Biochemist: The target is a hydrolase of the HAD superfamily from Actinomycetes.

Target sequence: MQSEGSANRVVFWDFDGTLARRRGMWSGALVDALALLGPTTVTAEDLKPGLADGFPWHRPDEVVEVTDATGWWQRLAPVLVRAYRAAGVPAKSAHAAAARVATQFYRADAWELIDGATAALGLTRENGYRNVILSNHGPELAELVAALGLDRWIDLVITSALVGAEKPNPRIFRHALRVSDAGSDCWMVGDNPAADVQGARAVGIRAILADGAYADARGVTVVEAAHQIVGRSGSSSGPGHVRMRDGIADA

Starting nanobody sequence: QVQLVESGGGLVQPGGSLRLSCAASGFIFGISAMTWVRQAPGKGPEWIAVIKLDSSTDRTDSTKGRFTISRDNAKNTLYLQMTSLKPEDTALYYCAKVLILTGRGRIQYRGPGTQVTVSS

In silico complex, binder last:
Amino acid sequence: MQSEGSANRVVFWDFDGTLARRRGMWSGALVDALALLGPTTVTAEDLKPGLADGFPWHRPDEVVEVTDATGWWQRLAPVLVRAYRAAGVPAKSAHAAAARVATQFYRADAWELIDGATAALGLTRENGYRNVILSNHGPELAELVAALGLDRWIDLVITSALVGAEKPNPRIFRHALRVSDAGSDCWMVGDNPAADVQGARAVGIRAILADGAYADARGVTVVEAAHQIVGRSGSSSGPGHVRMRDGIADA
Amino acid sequence: QVQLVESGGGLVQPGGSLRLSCAASGFIFGISAMTWVRQAPGKGPEWIAVIKLDSSTDRTDSTKGRFTISRDNAKNTLYLQMTSLKPEDTALYYCAKVLILTGRGRIQYRGPGTQVTVSS
């Protein structure tokens, strides 16, 4: 479902584990928020069981009404309180810590770029692609992207919180295609086989698994993904070089 | 709910100084780009300055060297220090939360503004 004629060439990028990572992700943010109230022995591992369910991306078939950032965090607050309570945090402290999680999760100094992220974004941009972030994330993702210095390479940030649908739901991918005015030359790059790769392919978007920053990687690095994308766009049936098969490495 | 409330305006003589403040709530102030915009009577809005999360700033040519934007993230407050004020600086000044992508800013929210009047 690509627009006829002249639409943008687009690479859709996942964020978490693809372009950047937060120290300890959600469980780390909950620890950081709790620590603002005073010394604590609660660890990220203590909090993980309570965070395994209840987030919007845990029910990706559900579409929800979009609210503002305050409404989104209010909807999430019971999940955060429950995770704290399950880890043994008293109710008063659990509520106080939960109220601080948004600021701690989106604190820029808790995040670091994945190796090669800016090089990959630069390569696709230099080759005529618009870079669009497409992520199951909270409402403040675009601010974080700018805080990490990625805004220079990113044309649009699409976060599920502001769409009301989560990857791999086709609604968020179809939304992404519309708002980016994406043509037939578009790609999804992400580290999640189901949410990113299978989700994108289900709506006709070519996809590359880019989990190469992980020790158990089955896919490529983000820089390798960028090279595959730009090589395919300029590729010809030229002389006898060995080529990757179309977007999928044999496993 | 997002709120931006400006203060510090008023009547000042040419050559004078004012410090405008903008109290912010309802969003994560510390990671948001913020700006000051002014609108003189009968004119369109004029961007004055923007401050990013890293405290880097850009300013318009007409205020170069006279106006300084700053922020205090602990107090969720944006400031505009104005010096060497001229009658042509007379305007409604408002702060705004800005989203910046590819070097372009879009105002997401703005306050009602504070009036600055520069006259004898």

Structural biologist: All the structures and binding effects we discuss are computed predictions, not measurements.

Biochemist: The first round is I28R/I100W. What do those binder residues touch, and what happens?

Structural biologist: Ile28, in CDR1, rests against target Ala102, Thr103, Tyr106 and Glu140, while Ile100, in CDR3, grazes target Ala146 and Asp151. Predicted affinity falls, and the variant has no reliable placement. Arginine may suit that largely nonpolar patch poorly, but either replacement could be responsible.

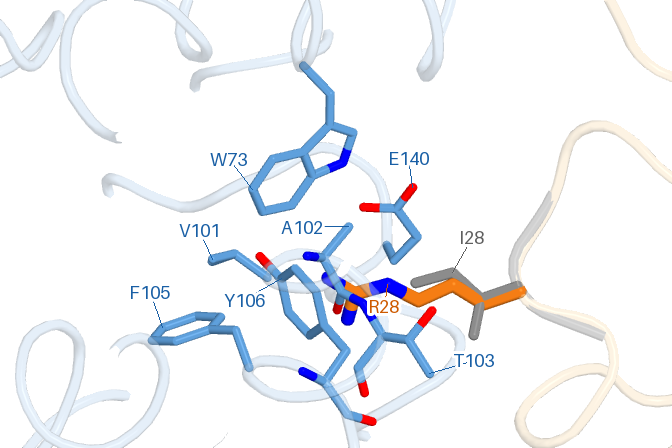
I28R laid onto the parent's pose near target Ala102, Thr103, Tyr106 and Glu140, with the old side chain gray, the new one orange and target residues blue. The close-ups each come from a single predicted structure, whose polar contacts are dashed; the discussion ignores those that don't recur across predictions.

Biochemist: What about S32R, in CDR1?

Structural biologist: Binder Ser32 lightly touches target Glu143. The variant is predicted to bind worse. Its pose is uncertain, so contacts cannot explain why, but a nearby acid is evidently not enough to make arginine useful.

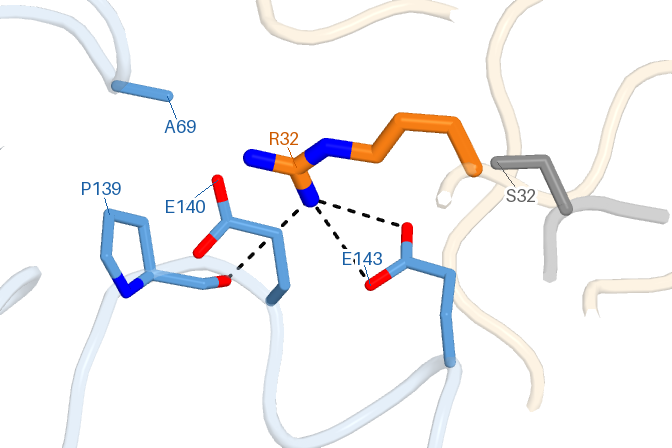
S32R beside target Pro139, Glu140 and Glu143.

Biochemist: And next door, I31M?

Structural biologist: Binder Ile31 lies against target Tyr106 and Glu143. Methionine makes a poorer predicted binder, with no dependable pose. A compact, branched side chain may fit there more snugly than a long, flexible one.

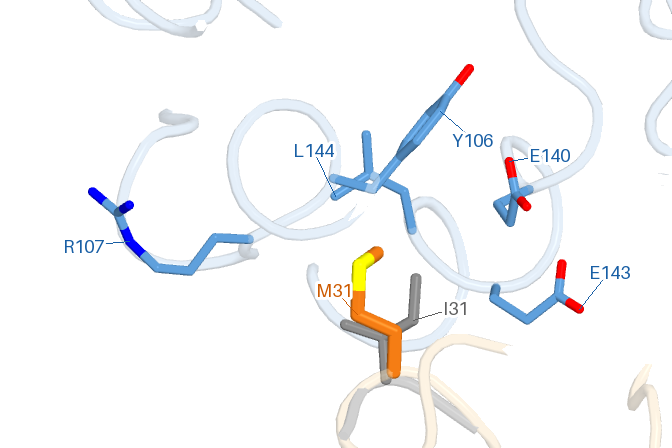
I31M laid onto the parent's pose, near target Tyr106, Glu143 and Leu144.

Biochemist: How does I31K/Q108W fare?

Structural biologist: Along with Ile31, this replaces the binder's CDR3 residue Gln108, which just reaches target Glu143. Predicted affinity decreases, and the new contacts are unclear. Lysine could in principle pair with that glutamate, but it gives up branched nonpolar packing. Its effect cannot be separated from the tryptophan's.

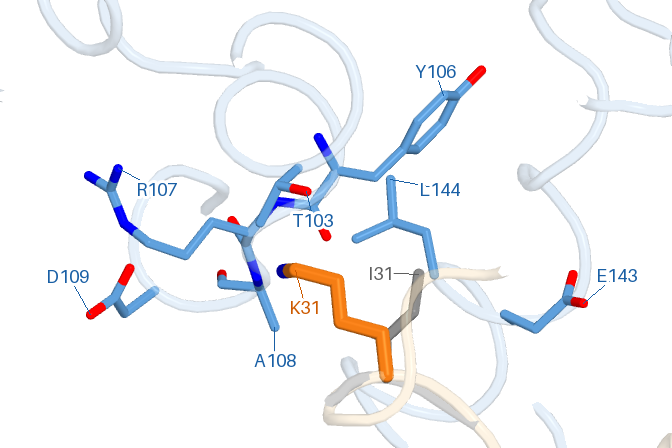
I31K superimposed on the parent's pose, near target Tyr106, Asp109 and Glu143.

Biochemist: What does an aromatic ring do there, with I31Y?

Structural biologist: It displaces the same isoleucine from target Tyr106 and Glu143, and is inferior by the score. No trustworthy pose emerges. My inference is that the ring is too bulky for the space.

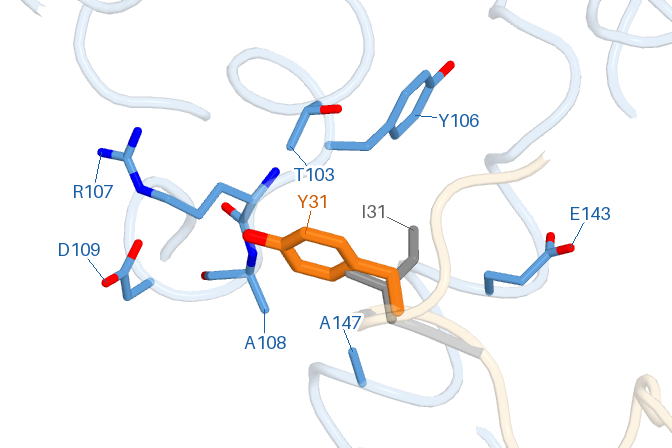
I31Y laid onto the parent's pose, near target Tyr106, Glu143 and Ala147.

Biochemist: Over in CDR3, what about L99I?

Structural biologist: Binder Leu99 sits on target Ala142. Predicted affinity is essentially unchanged, so the starting design remains the parent. Isoleucine keeps that contact, suggesting either isomer can cover the alanine. Binder Thr102 also gains a backbone hydrogen bond with target Ile154, without evident benefit.

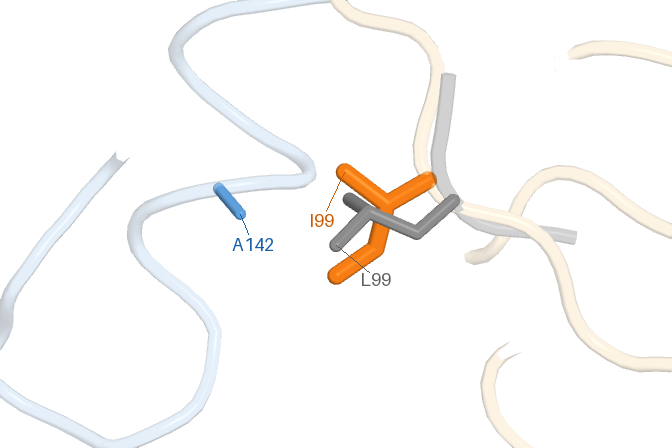
L99I beside target Ala142.

Biochemist: Suppose the replacements are G26A/I31M.

Structural biologist: In CDR1, Gly26 skims target Thr70, and Ile31 meets target Tyr106 and Glu143. The pair is predicted to bind worse and cannot be placed with confidence. Methionine is already unfavorable alone, and alanine does not rescue it.

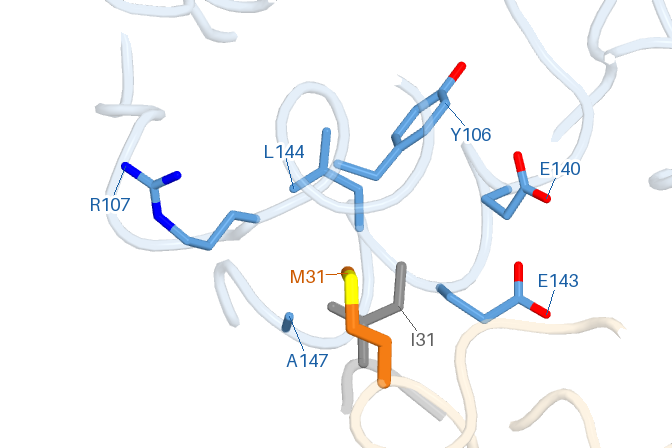
I31M among target Tyr106, Glu140, Glu143 and Ala147.

Biochemist: What comes of I100V/T102R, both in CDR3?

Structural biologist: Binder Ile100 brushes target Ala146 and Asp151. Binder Thr102 leans on target Asp155 and makes a backbone-to-backbone hydrogen bond with target Asp151. Predicted affinity rises, and this becomes the parent.

Val100 keeps the light contacts. Arg102 keeps the hydrogen bond, lies against target Arg125, Ile154 and Asp155, and forms a salt bridge with that aspartate. Binder Lys52 also gains a salt bridge, with target Asp151. The added contacts may outweigh having two arginines close together, although this round cannot divide the credit between the replacements.

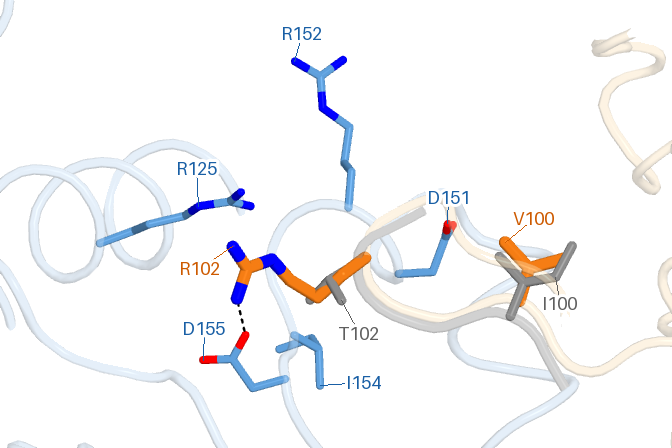
I100V/T102R with target Arg125, Asp151, Ile154 and Asp155.

Biochemist: And changing that position again, with R102M?

Structural biologist: Binder Arg102 pairs with target Asp155 but sits near the positive charge of target Arg125. Methionine is a better predicted binder and is carried forward. It retains the backbone bond and packs against target Arg125, Trp153, Ile154 and Asp155. It probably supplies reach without charge repulsion, making the salt bridge dispensable.

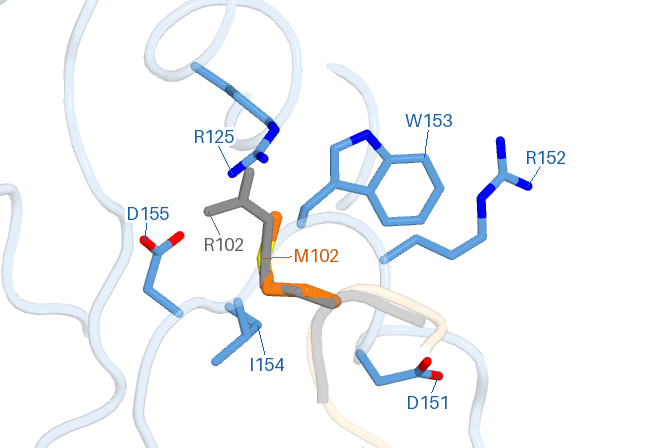
R102M with target Arg125, Trp153, Ile154 and Asp155.

Biochemist: What about L101A/G103K, on either side of it?

Structural biologist: Binder Leu101 has glancing contacts with target Asp151, Ile154, Asp155 and Val157, and binder Gly103 with target Asp151 and Arg152. Predicted affinity falls sharply, leaving no credible pose. Losing leucine's bulk or glycine's backbone freedom could unsettle the loop, and I cannot tell which matters more.

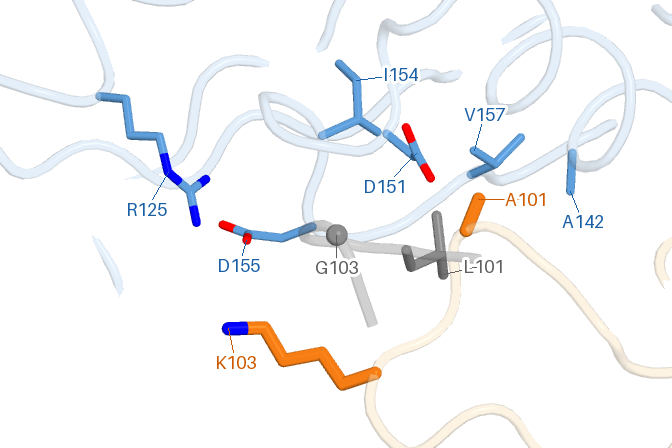
L101A/G103K near target Asp151, Ile154, Asp155 and Val157.

Biochemist: What if V100I restores the original residue?

Structural biologist: Binder Val100 only grazes target Ala146 and Asp151. The reversal is inferior by the score, so valine stays. Isoleucine makes the same faint contacts, which leaves this parent's preference for the smaller residue unexplained.

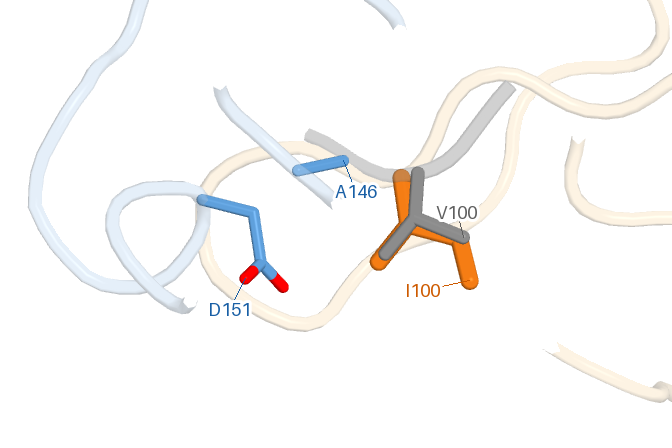
V100I beside target Ala146 and Asp151.

Biochemist: How about I28L/M102V, across two loops?

Structural biologist: Binder Ile28 covers target Ala102, Tyr106 and Glu140, while binder Met102 spans target Arg125 and Trp153 through Asp155. This is a much poorer predicted binder, with an unresolved placement. Valine may lack the reach, or leucine the shape. Keeping both positions hydrophobic is apparently not enough.

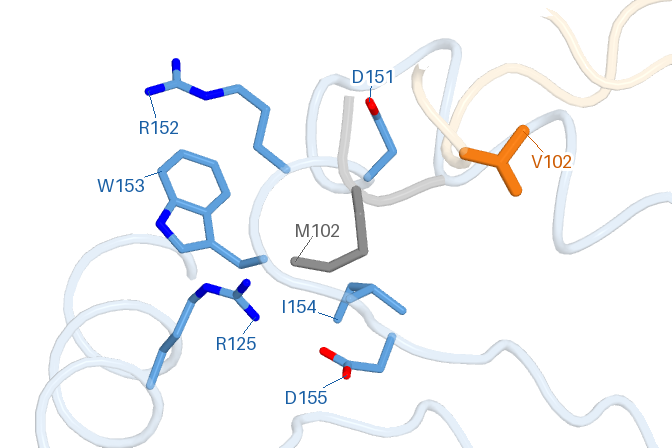
M102V laid onto the parent's pose, near target Arg125, Trp153, Ile154 and Asp155.

Biochemist: And G26T/I31D, within CDR1?

Structural biologist: Binder Gly26 is still at the edge of target Thr70, and binder Ile31 against target Tyr106 and Glu143. Predicted affinity decreases greatly, and the model settles on no clear pose. Aspartate would remove nonpolar packing and bring a negative charge near the glutamate, though threonine may contribute too.

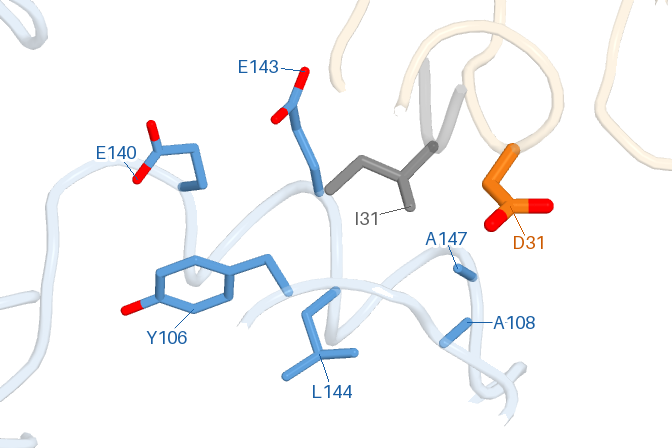
I31D near target Tyr106, Glu140 and Glu143.

Biochemist: Turning to CDR2, what does L53A do?

Structural biologist: Binder Leu53 presses on target Ala147. Predicted affinity increases substantially, giving a new parent. Ala53 makes only slight contact with the same residue, so its own packing does not explain the gain. Perhaps leucine crowds this helix, and trimming it lets the neighboring loops settle.

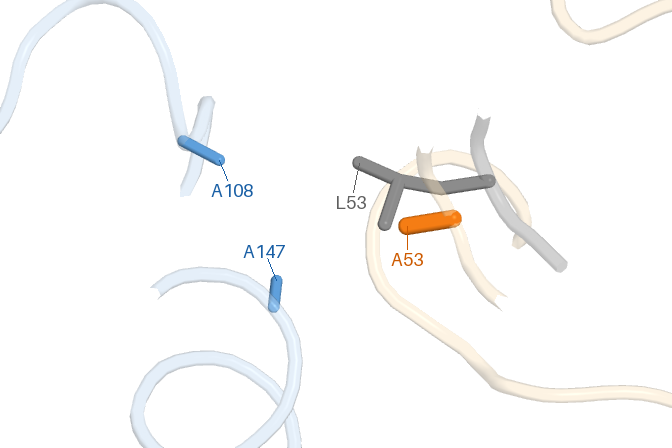
L53A beside target Ala108 and Ala147.

Biochemist: On that parent, what about I28M?

Structural biologist: Binder Ile28 contacts target Ala102, Tyr106 and Glu140. The variant is predicted to bind worse. Methionine keeps those partners and adds target Thr103, and binder Leu101 gains packing against target Ile154, but binder Ile31 loses its contact with target Ala147. The longer side chain may shift CDR1, so touching more residues need not mean fitting better.

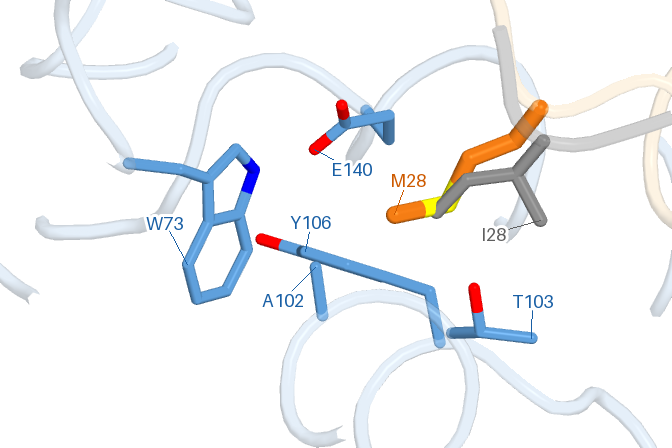
I28M with target Ala102, Thr103, Tyr106 and Glu140.

Biochemist: What happens with L101S?

Structural biologist: Binder Leu101 lies loosely along target Asp151 and Ile154 through Val157. Predicted affinity falls. Serine makes a hydrogen bond to the backbone of target Ile154, but that probably fails to repay the loss of leucine's nonpolar surface.

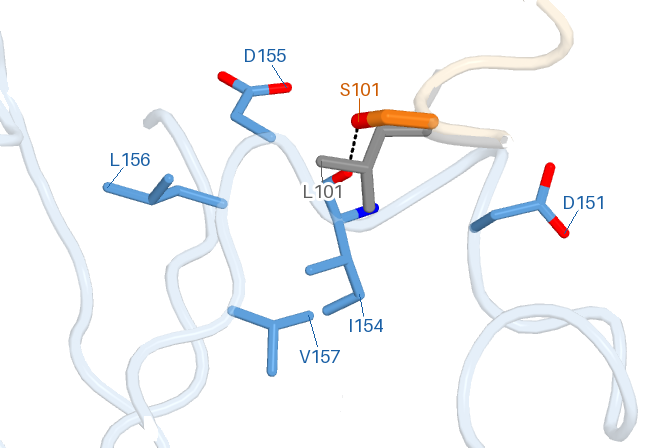
L101S near target Asp151, Ile154, Leu156 and Val157.

Biochemist: And K52R/V100I?

Structural biologist: Lys52, in CDR2, has the salt bridge with target Asp151, and binder Val100 brushes target Ala146 and Asp151. The pair is superior by the score and is kept. Arg52 has no persistent target contact, and Ile100 touches as lightly as valine, so the contacts offer no explanation. V100I alone is unfavorable in an earlier parent, which points toward arginine or the changed context, but K52R is never tested separately.

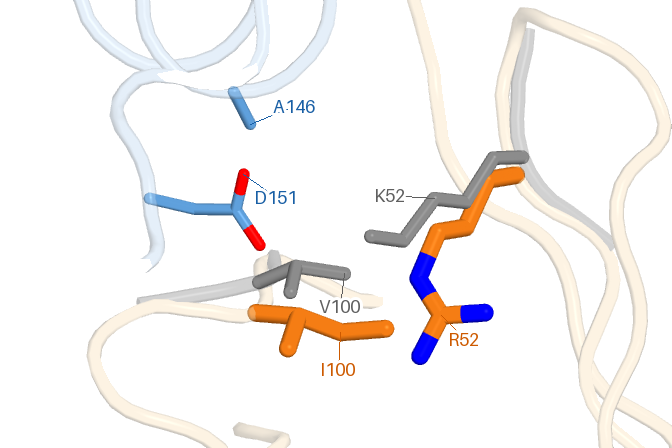
K52R/V100I with target Ala146 and Asp151.

Biochemist: Which design ranks highest overall?

Structural biologist: That one, which differs from the start by K52R/L53A/T102M. It is predicted to bind far better than the starting nanobody, and its interface is modelled with confidence.

Final sequence: QVQLVESGGGLVQPGGSLRLSCAASGFIFGISAMTWVRQAPGKGPEWIAVIRADSSTDRTDSTKGRFTISRDNAKNTLYLQMTSLKPEDTALYYCAKVLILMGRGRIQYRGPGTQVTVSS

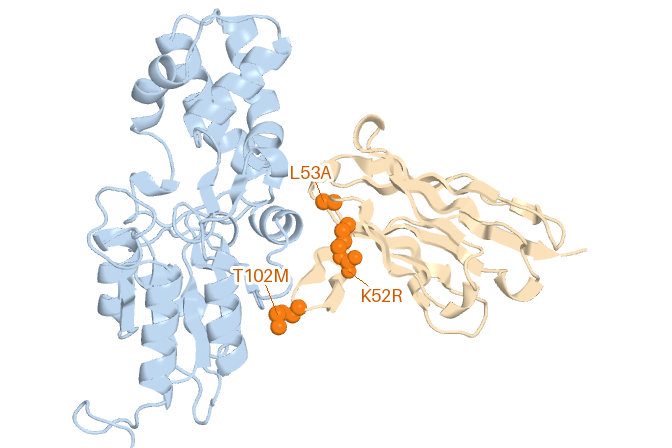
The whole final complex, with the target pale blue, the binder pale orange and the side chains that differ from the start as orange spheres.

Biochemist: So what does this target want from a binder?

Structural biologist: The predictions favor nonpolar side chains of particular shapes. In CDR1, that means Ile28 against target Ala102, Tyr106 and Glu140, and Ile31 against target Tyr106, Glu143 and Ala147. In CDR2, they favor a small alanine at position 53, facing target Ala147.

In CDR3, Lys97 forms a salt bridge with target Glu143, though no round tests it, and either leucine or isoleucine at 99 covers target Ala142. Binder Leu101 supplies bulk against target Asp151 and Leu156. Binder position 102 does best with long, uncharged methionine, which reaches target Arg125 and Trp153 through Asp155 while its backbone bonds to target Asp151. The binder's Arg52 and Ile100 are supported only as a pair.

The predictions argue against methionine at binder position 28, methionine or tyrosine at 31, arginine at 32, leucine at 53 and serine at 101. Charged residues at 28, 31 and 103 also look unpromising, although each appears only alongside another replacement. On this surface, matching side-chain size and shape seems to matter more for predicted affinity than adding a salt bridge or hydrogen bond.